# Side-chain swaps in a minibinder against a phage terminase

The target was a putative terminase endonuclease subunit of bacteriophage origin, from Enterobacteriaceae.

Target sequence: MPTPMQRQRARQMDEHRAALMTRTDGSAISTESQHIKLLALDNDIRQLHNMELLSDKLEFKRNTLLPRWLPHAQAYLEGERVYQNPILVYCIIWLFDTGQFEMALRWADIAIEQGQKTPENFKSELPTFVAHFILEWAETEAERGNSIAPYFQQVFEKNP

Starting binder: NIFEEFREELKKQPLPSAEVLFNVLQYLEKAYRSGKSKKDEIRSLLIRLIKFLDRYIEIEEEQQ

Folding the sequences together gives this model.
């Protein structure tokens, strides 16, 4: 005969299971879940902003932010719904910042086609940001005496 | 069309990194056609791209 505590746990599991089924119904679950994720994202952005050293920021992006948020961005990209998704856009930016250009460019092309907006604090639209980043990267690598051609041959396909 | 003229000029350059420059130009064209980007910002980046082209040629010649 289950105890009161066992009955409460069983109800909680049933309620959790029902919430998952409601989430498959779509828009209401998606909106609520996205709102919660965006609050967590804002907290992470604030923590990043409070760092003073570029090396600390890069380490945080590489070791904490990208592992935390890439699964969410990837789930969005694998879905069929298109909506404004700051998680995707921040991940693209951090992929560029941490030198993961192949994934960054692939995701940027998708995000641009979707009309994804940059965060409110950014002054450029996404295509302008990408153009600026690539050019600045190329300028930096050329000043160091490095060839930039091999990186782009691995990442970019020629589009007629 | 200024983007097509620039693209044709880039094709004349004997640069191993022409694909990089084409990609920059492609993104700037997308920004321009969106109608949402500031045209002065796009113009500034185009000027900067031209300056990079000149410097890159100089660097390649010095490494010969």
């Amino acid at each position: 005969m289950p105890t009161p505590m066992q009955r409460q746990r069983a109800r909680q599991m049933d309620e959790h299971r029902a919430a998952l089924m409601t989430r498959t119904d779509g828009s209401a679950i998606s909106t609520e879940s996205q709102h919660i994720k965006l609050l967590a994202l804002d907290n992470d952005i604030r923590q990043l902003h409070n760092m003073e050293l570029l090396s600390d920021k890069l380490e945080f992006k590489r070791n904490t932010l990208l592992p935390r948020w890439l699964p969410h961005a990837q789930a969005y990209l694998e879905g069929e719904r298109v909506y404004q998704n700051p998680i995707l856009v921040y991940c693209i930016i951090w992929l560029f910042d941490t030198g993961q250009f192949e994934m960054a460019l692939r995701w940027a092309d998708i995000a641009i086609e979707q009309g994804q907006k940059t965060p409110e604090n950014f002054k450029s639209e996404l295509p302008t940001f990408v153009a600026h980043f690539i050019l600045e990267w190329a300028e930096t690598e050329a000043e160091r005496g490095n060839s930039i051609a091999p990186y782009f041959q691995q990442v970019f396909e020629k589009n007629p | 069309n200024i983007f097509e003229e620039f693209r044709e000029e880039l094709k004349k350059q004997p640069l191993p990194s022409a694909e990089v420059l084409f990609n920059v130009l492609q993104y700037l064209e997308k920004a321009y056609r969106s109608g949402k980007s500031k045209k002065d910002e796009i113009r500034s980046l185009l000027i900067r791209l031209i300056k990079f082209l000149d410097r890159y040629i100089e660097i390649e010649e010095e490494q010969q």

Every structure and outcome described here was predicted by computer, not measured.

## 1. V20K

V20, in the binder's second helix, rested against the target's I148 and F152. Swapping it for lysine was expected to reduce affinity, so the starting design remained the incumbent, the best design so far. The mutant could not be placed on the target with confidence. A charged side chain probably suited this hydrophobic patch poorly.

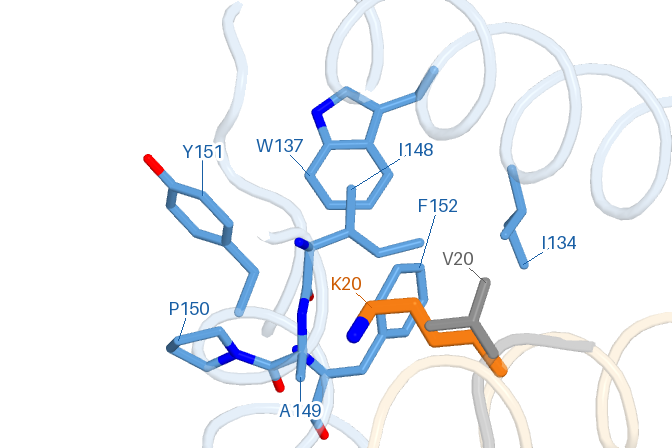
V20K overlaid on the earlier pose near target I148 and F152, with the old side chain gray, the new one orange and target residues blue. Only one of the repeated predictions is pictured each time, with dashes for its possible hydrogen bonds; some don't hold up in repeat predictions, and the text doesn't count them.

## 2. A31L

Farther along helix 2, leucine replaced A31, which lay against target P127 and T128. By the score, this mutant was far inferior, and no reliable binding pose emerged. The helix may have approached the target so closely here that little more than a methyl group could fit.

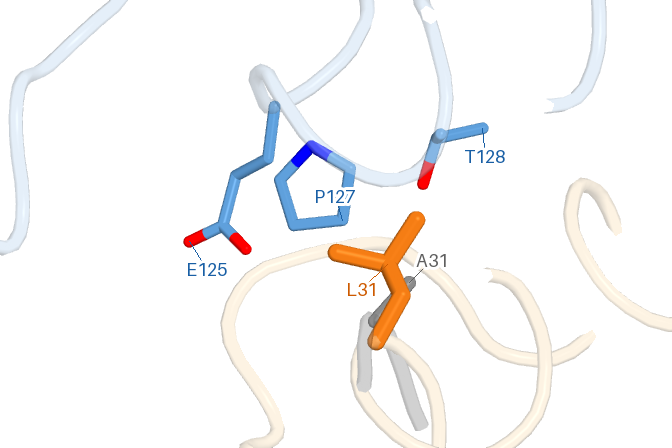
A31L overlaid on the earlier pose, beside target E125, P127 and T128.

## 3. S37K

The binder's loop residue S37 was hydrogen-bonded to target E125 and T128. Lysine in its place was expected to reduce affinity sharply. The mutant's placement was uncertain, but a long, flexible lysine probably could not reproduce the close hydrogen bonds of serine, even with a glutamate nearby to attract it.

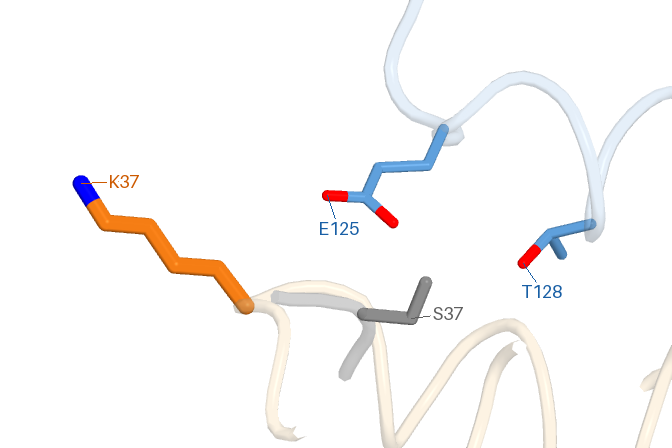
S37K overlaid on the earlier pose, beside target E125 and T128.

## 4. S34N+E41T

In helix 2, S34 was hydrogen-bonded to target E125; in helix 3, E41 was hydrogen-bonded to target S124 and touched T128. Changing them to asparagine and threonine gave a mutant far inferior by the score, with no trustworthy pose. Hydrogen bonds depend on reach and angle, and either swap, or both, could have spoiled that geometry.

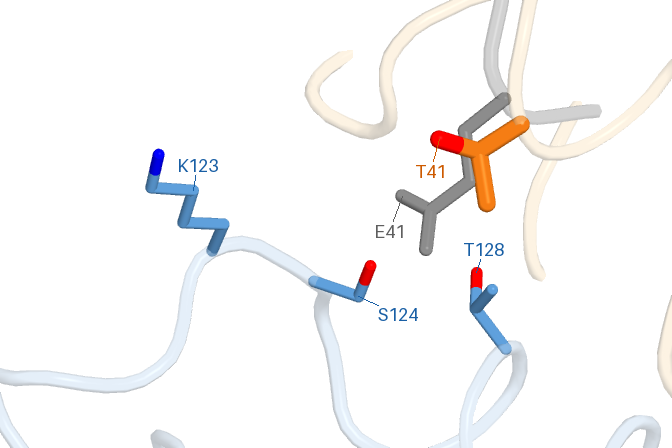
E41T near target K123, S124 and T128.

## 5. K36F

Phenylalanine replaced K36, a binder loop residue that leaned on target E125. The swap was expected to reduce affinity, leaving the starting design in place. No dependable pose was available to explain why, though removing a positive charge beside the glutamate was a plausible cause.

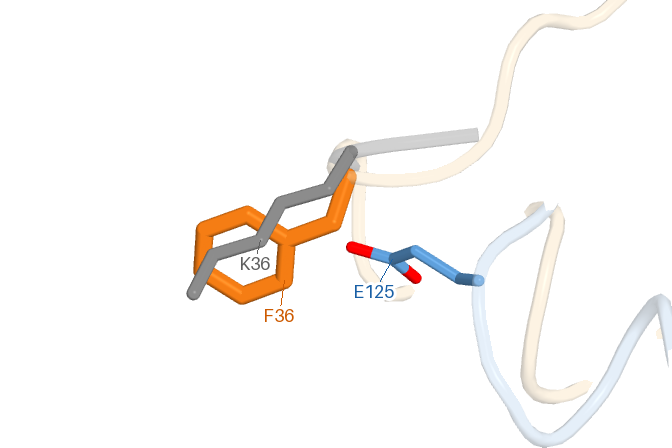
K36F overlaid on the earlier pose, next to target E125.

## 6. L45Y+F52L

Both swaps lay in helix 3, where L45 touched target H132 and F52 covered target L135, A138, E139 and A142. The pair was superior by the score and was carried forward.

Y45 lay against target T128, H132 and L135 and formed a hydrogen bond to H132, while binder R48 lost its own bond to that histidine. The smaller L52 retained target A138 and E139, and binder Y56 gained hydrogen bonds to the target backbone at A138, A142 and N146. Broader coverage by tyrosine or a resettling of the helix may have helped, but neither swap could be credited alone.

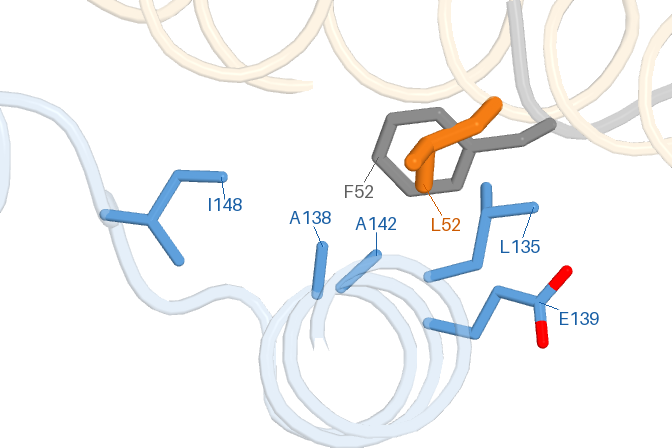
F52L among target L135, A138, E139 and A142.

## 7. Y56G

Besides making those backbone bonds, Y56 in helix 3 rested on target A142 and I148. Cutting it back to glycine was expected to reduce affinity. G56 made no lasting contact with the target. The missing ring was the likely cause, and glycine's flexibility may also have weakened the helix.

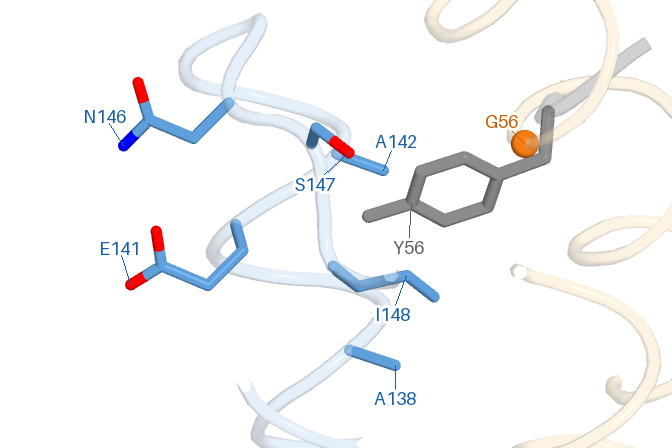
Y56G near target A138, A142, N146 and I148.

## 8. N23I

Isoleucine replaced N23, a helix 2 residue that had no consistent target partner in the incumbent. This swap was expected to enhance affinity, and the mutant became the new incumbent.

I23 reached target F152, suggesting that a nonpolar side chain suited this aromatic surface better than an amide. Elsewhere, binder K30 gained a salt bridge to target D109, and binder R48 met target L135. The binder's S17, Y27 and E41 lost their respective contacts with target I148, I134 and S124.

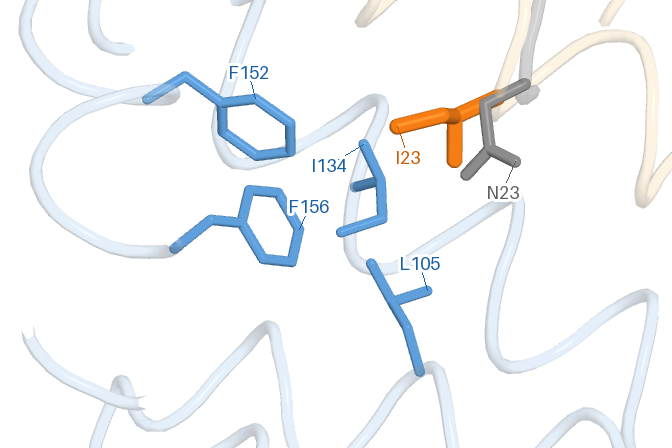
N23I beside target L105, I134, F152 and F156.

## 9. L52H

The binder's L52, lying against target A138 and E139, was changed to histidine. The score rated this mutant inferior to the incumbent.

H52 formed a hydrogen bond to target E139 but left A138, and the pose shifted. Binder P14 and P16 picked up contacts, while binder S34 and S37 lost their hydrogen bonds to target E125. The new bond apparently did not repay the disturbance elsewhere.

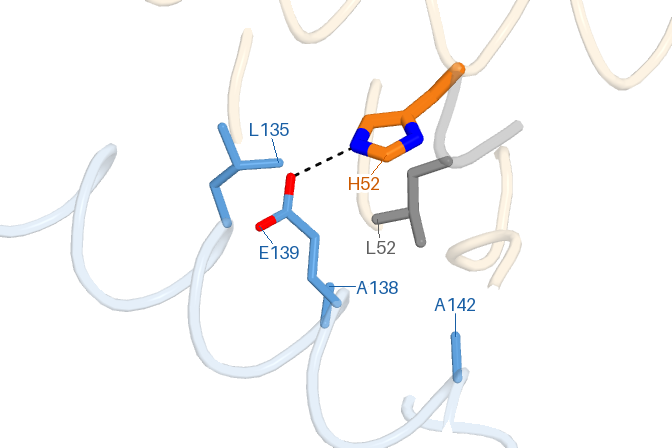
L52H near target L135, A138, E139 and A142.

## 10. Y56F

In the incumbent, binder Y56 still rested on target A142 and I148, but its backbone hydrogen bonds were no longer evident. A swap to phenylalanine, removing only the hydroxyl, was expected to enhance affinity and was kept.

F56 held the same partners, while binder S17, E19 and I59 gained contacts with target I148, F152 and S147, respectively. Taken with Y56G, this suggested that the ring was the useful part, and that dropping an unpaired hydroxyl let its neighbors settle closer.

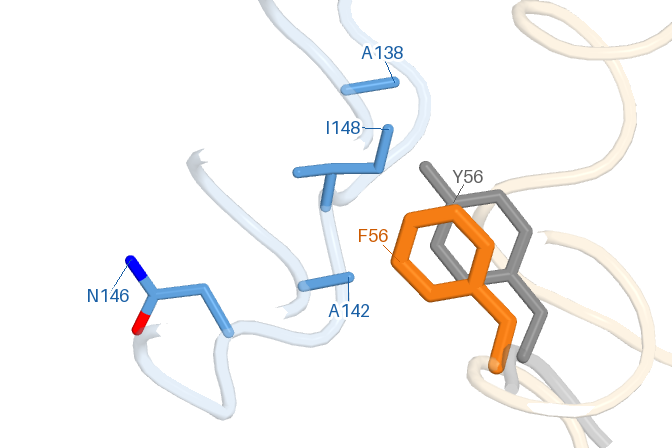
Y56F beside target A138, A142, N146 and I148.

## 11. K36F

This loop swap recurred on the updated incumbent, where K36 only grazed target E125. The mutant was inferior by the score.

F36 lay against target E125 and P127, but binder S34 and S37 lost their hydrogen bonds to E125, and binder Y45 parted from target T128. The ring seemed to gain its contacts at the expense of the neighboring polar network.

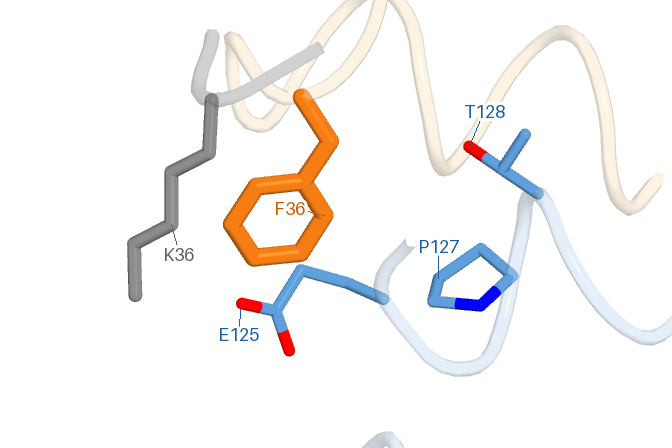
K36F near target E125, P127 and T128.

## 12. Y45R

Arginine replaced Y45, which reached from helix 3 across target T128, H132 and L135 and was hydrogen-bonded to H132. A large reduction in affinity was expected. Of those partners, R45 retained only L135. A flexible, charged chain was probably a poor substitute for a broad ring with a well-placed hydroxyl.

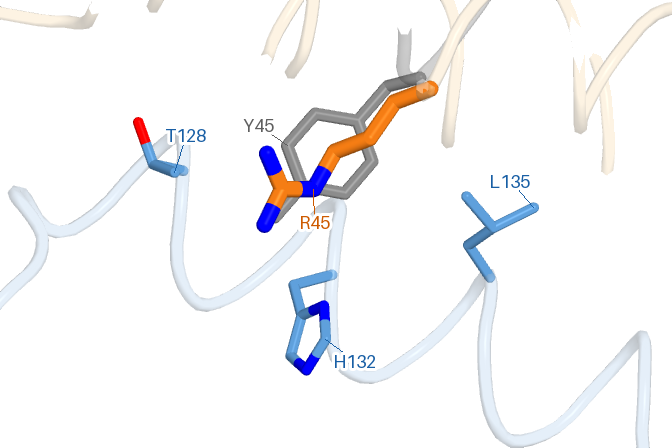
Y45R against target T128, H132 and L135.

## 13. K30Y+K36F

Aromatic residues replaced two binder lysines: K30 in helix 2, which formed a salt bridge with target D109, and K36, which brushed target E125. The mutant was about level by the score, and the incumbent stayed.

Y30 settled on target I112 and P127, and F36 on target E125 and P127. The salt bridge disappeared, as did the bonds from binder S34 and S37 to E125. New packing may have roughly offset the lost polar contacts.

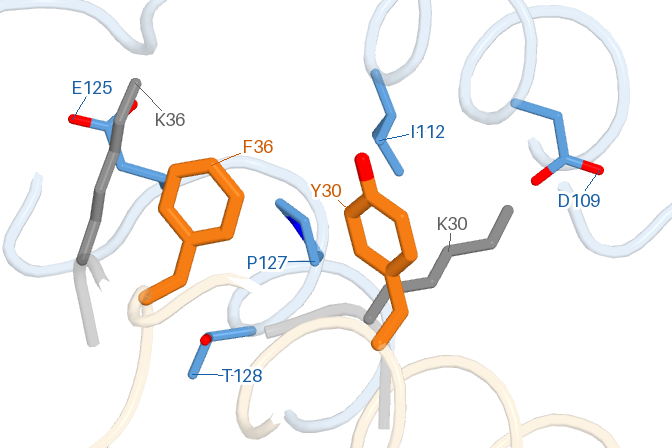
K30Y+K36F near target D109, I112, E125 and P127.

## 14. K30Y

Here tyrosine replaced binder K30, the partner of target D109, with no accompanying swap. It was expected to reduce affinity.

Y30 again met target I112 and P127, while binder A31 lost touch with P127. In this setting the ring apparently did not make up for the salt bridge. The contacts did not explain why K30Y and K36F each scored worse alone yet broke even together.

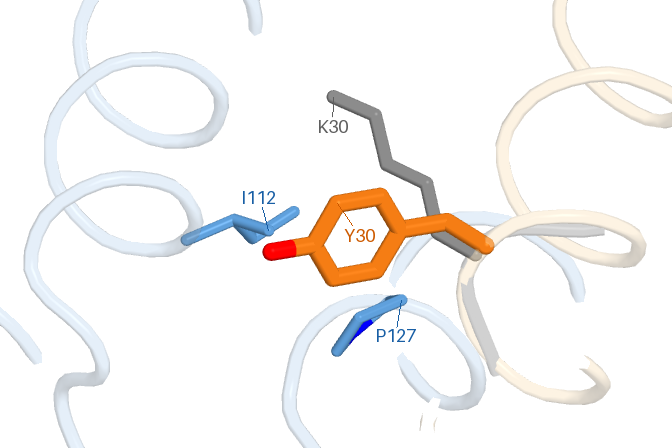
K30Y beside target I112 and P127, with the old binder overlaid on the new pose.

## 15. L52V

Valine shortened the binder's L52, which touched target A138 and E139. By the score, the result was inferior.

V52 reached only E139. Binder R55 gained a contact with target A142, but binder I59 slipped off target N146 and S147. Valine was probably too short to reach A138, and its branching near the backbone is also less favorable in a helix.

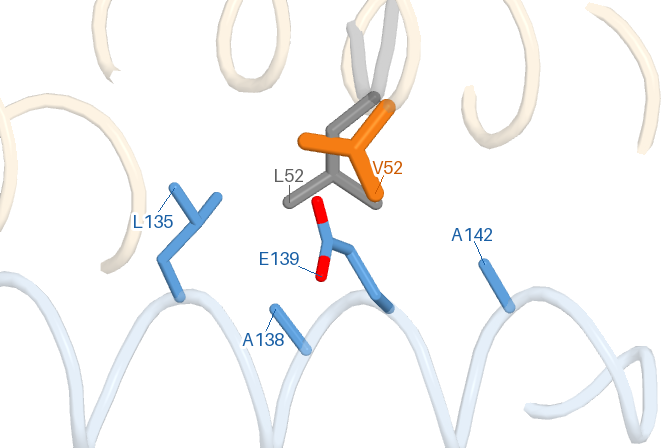
L52V near target L135, A138, E139 and A142.

## 16. R48H

R48, in helix 3, lay along target L135 and formed a salt bridge with target E139. Histidine at this position was expected to reduce affinity greatly.

H48 kept the L135 contact without the salt bridge. Being shorter and mostly uncharged, it probably could not replace arginine as a partner for the glutamate. New hydrogen bonds from binder S17 and Q63 to the target's loop evidently did not compensate.

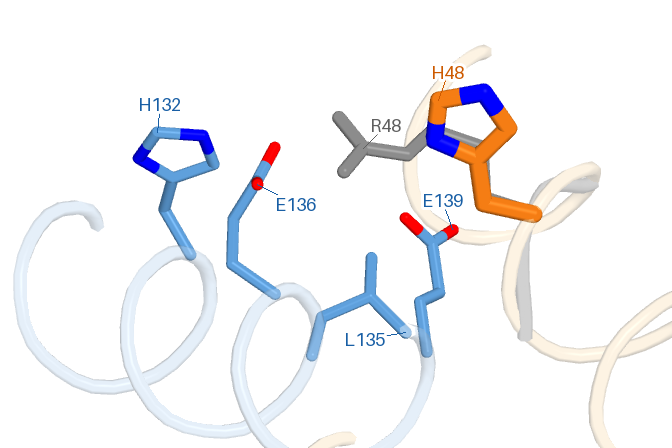
R48H among target H132, L135, E136 and E139.

## 17. E19K+K30Y

These swaps both fell in helix 2, where E19 rested on target F152 and K30 paired with target D109. The combination proved inferior by the score.

K19 found no stable partner, and Y30 again traded the salt bridge for target I112 and P127, although binder R48 gained a bridge to target E136. Since K30Y had been unfavorable alone, the effect of E19K remained unclear.

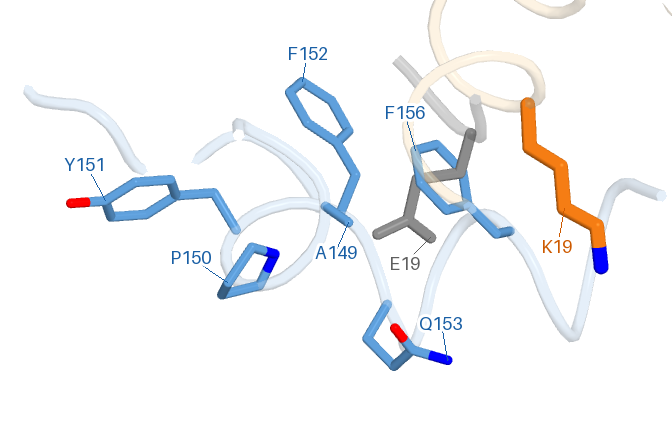
E19K, from the double mutant, near target F152, Q153 and F156.

## 18. L52E

Glutamate took the place of binder L52, opposite target A138 and E139. The mutant was far inferior to the incumbent by the score.

E52 touched target L135 and E139, bringing its negative charge close to that of E139. Repulsion likely explained why it fared worse than histidine or valine had. All three replacements also gave up target A138, which leucine could reach.

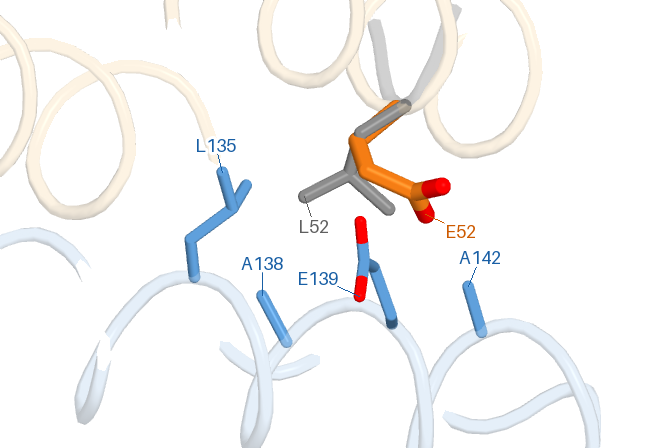
L52E beside target L135, A138, E139 and A142.

## 19. E19K

This mutant carried only the charge reversal at binder E19, the neighbor of target F152. It was expected to reduce affinity, and the incumbent stood.

K19 touched target F156 instead, while binder A31 and I59 lost target P127 and N146, respectively. Leaving F152 may have mattered, but the contacts revealed no clear role for the charge itself.

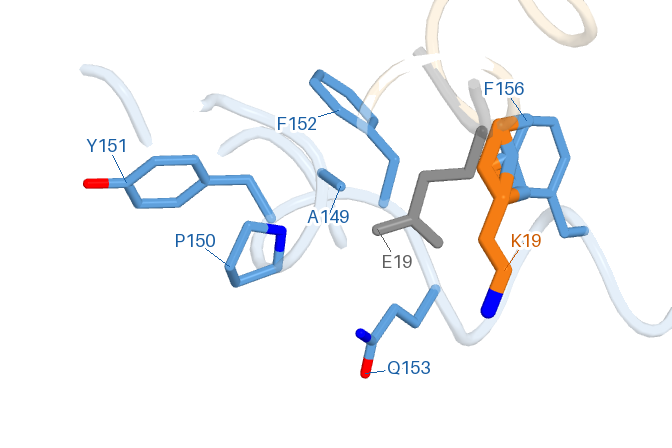
E19K alone, near target F152, Q153 and F156.

## What the predictions favored

The best design overall was mutant 10, carrying N23I+L45Y+F52L+Y56F. It was far superior to the starting design by the score, and its interface was predicted with confidence.

Final binder: NIFEEFREELKKQPLPSAEVLFIVLQYLEKAYRSGKSKKDEIRSYLIRLIKLLDRFIEIEEEQQ

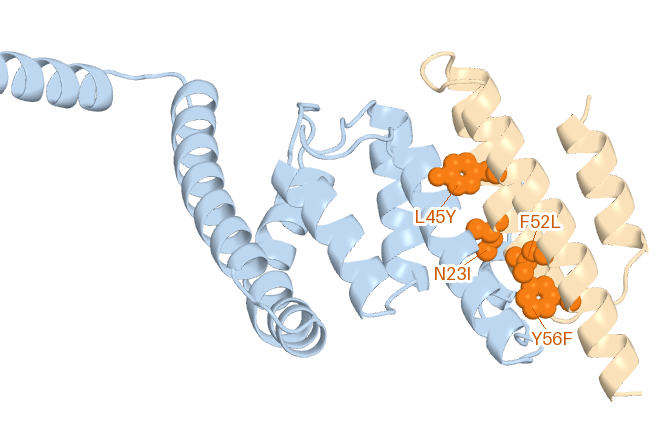
The final complex, with the target pale blue, the binder pale orange and the side chains changed from the start shown as orange spheres.

On the binder's helix 2, the predictions favored nonpolar side chains against the target's hydrophobic surface: V20 on W137 and I148, and I23 on L105 and F152. Binder V24, Y27 and L28 extended that surface contact but were never varied. Glutamate was preferred to lysine at binder position 19, a small alanine at 31 suited target P127, and lysine at 30 supplied a partner for target D109. Around the following loop, the favored pattern was short polar residues, with binder S34 and S37 bonding to target E125 and S37 also to T128.

On helix 3, the predictions favored tyrosine at 45 across target H132, arginine at 48 paired with target E139, leucine at 52 reaching target A138, and phenylalanine at 56 on target A142 and I148.

The changes to avoid in the binder, by these predictions, were lysine at 20 or 37, bulk at 31, a lone aromatic swap at 30 or 36, and loss of the ring at 45 or 56. Near target E139, both giving up the binder's arginine and introducing a negative charge carried large predicted penalties.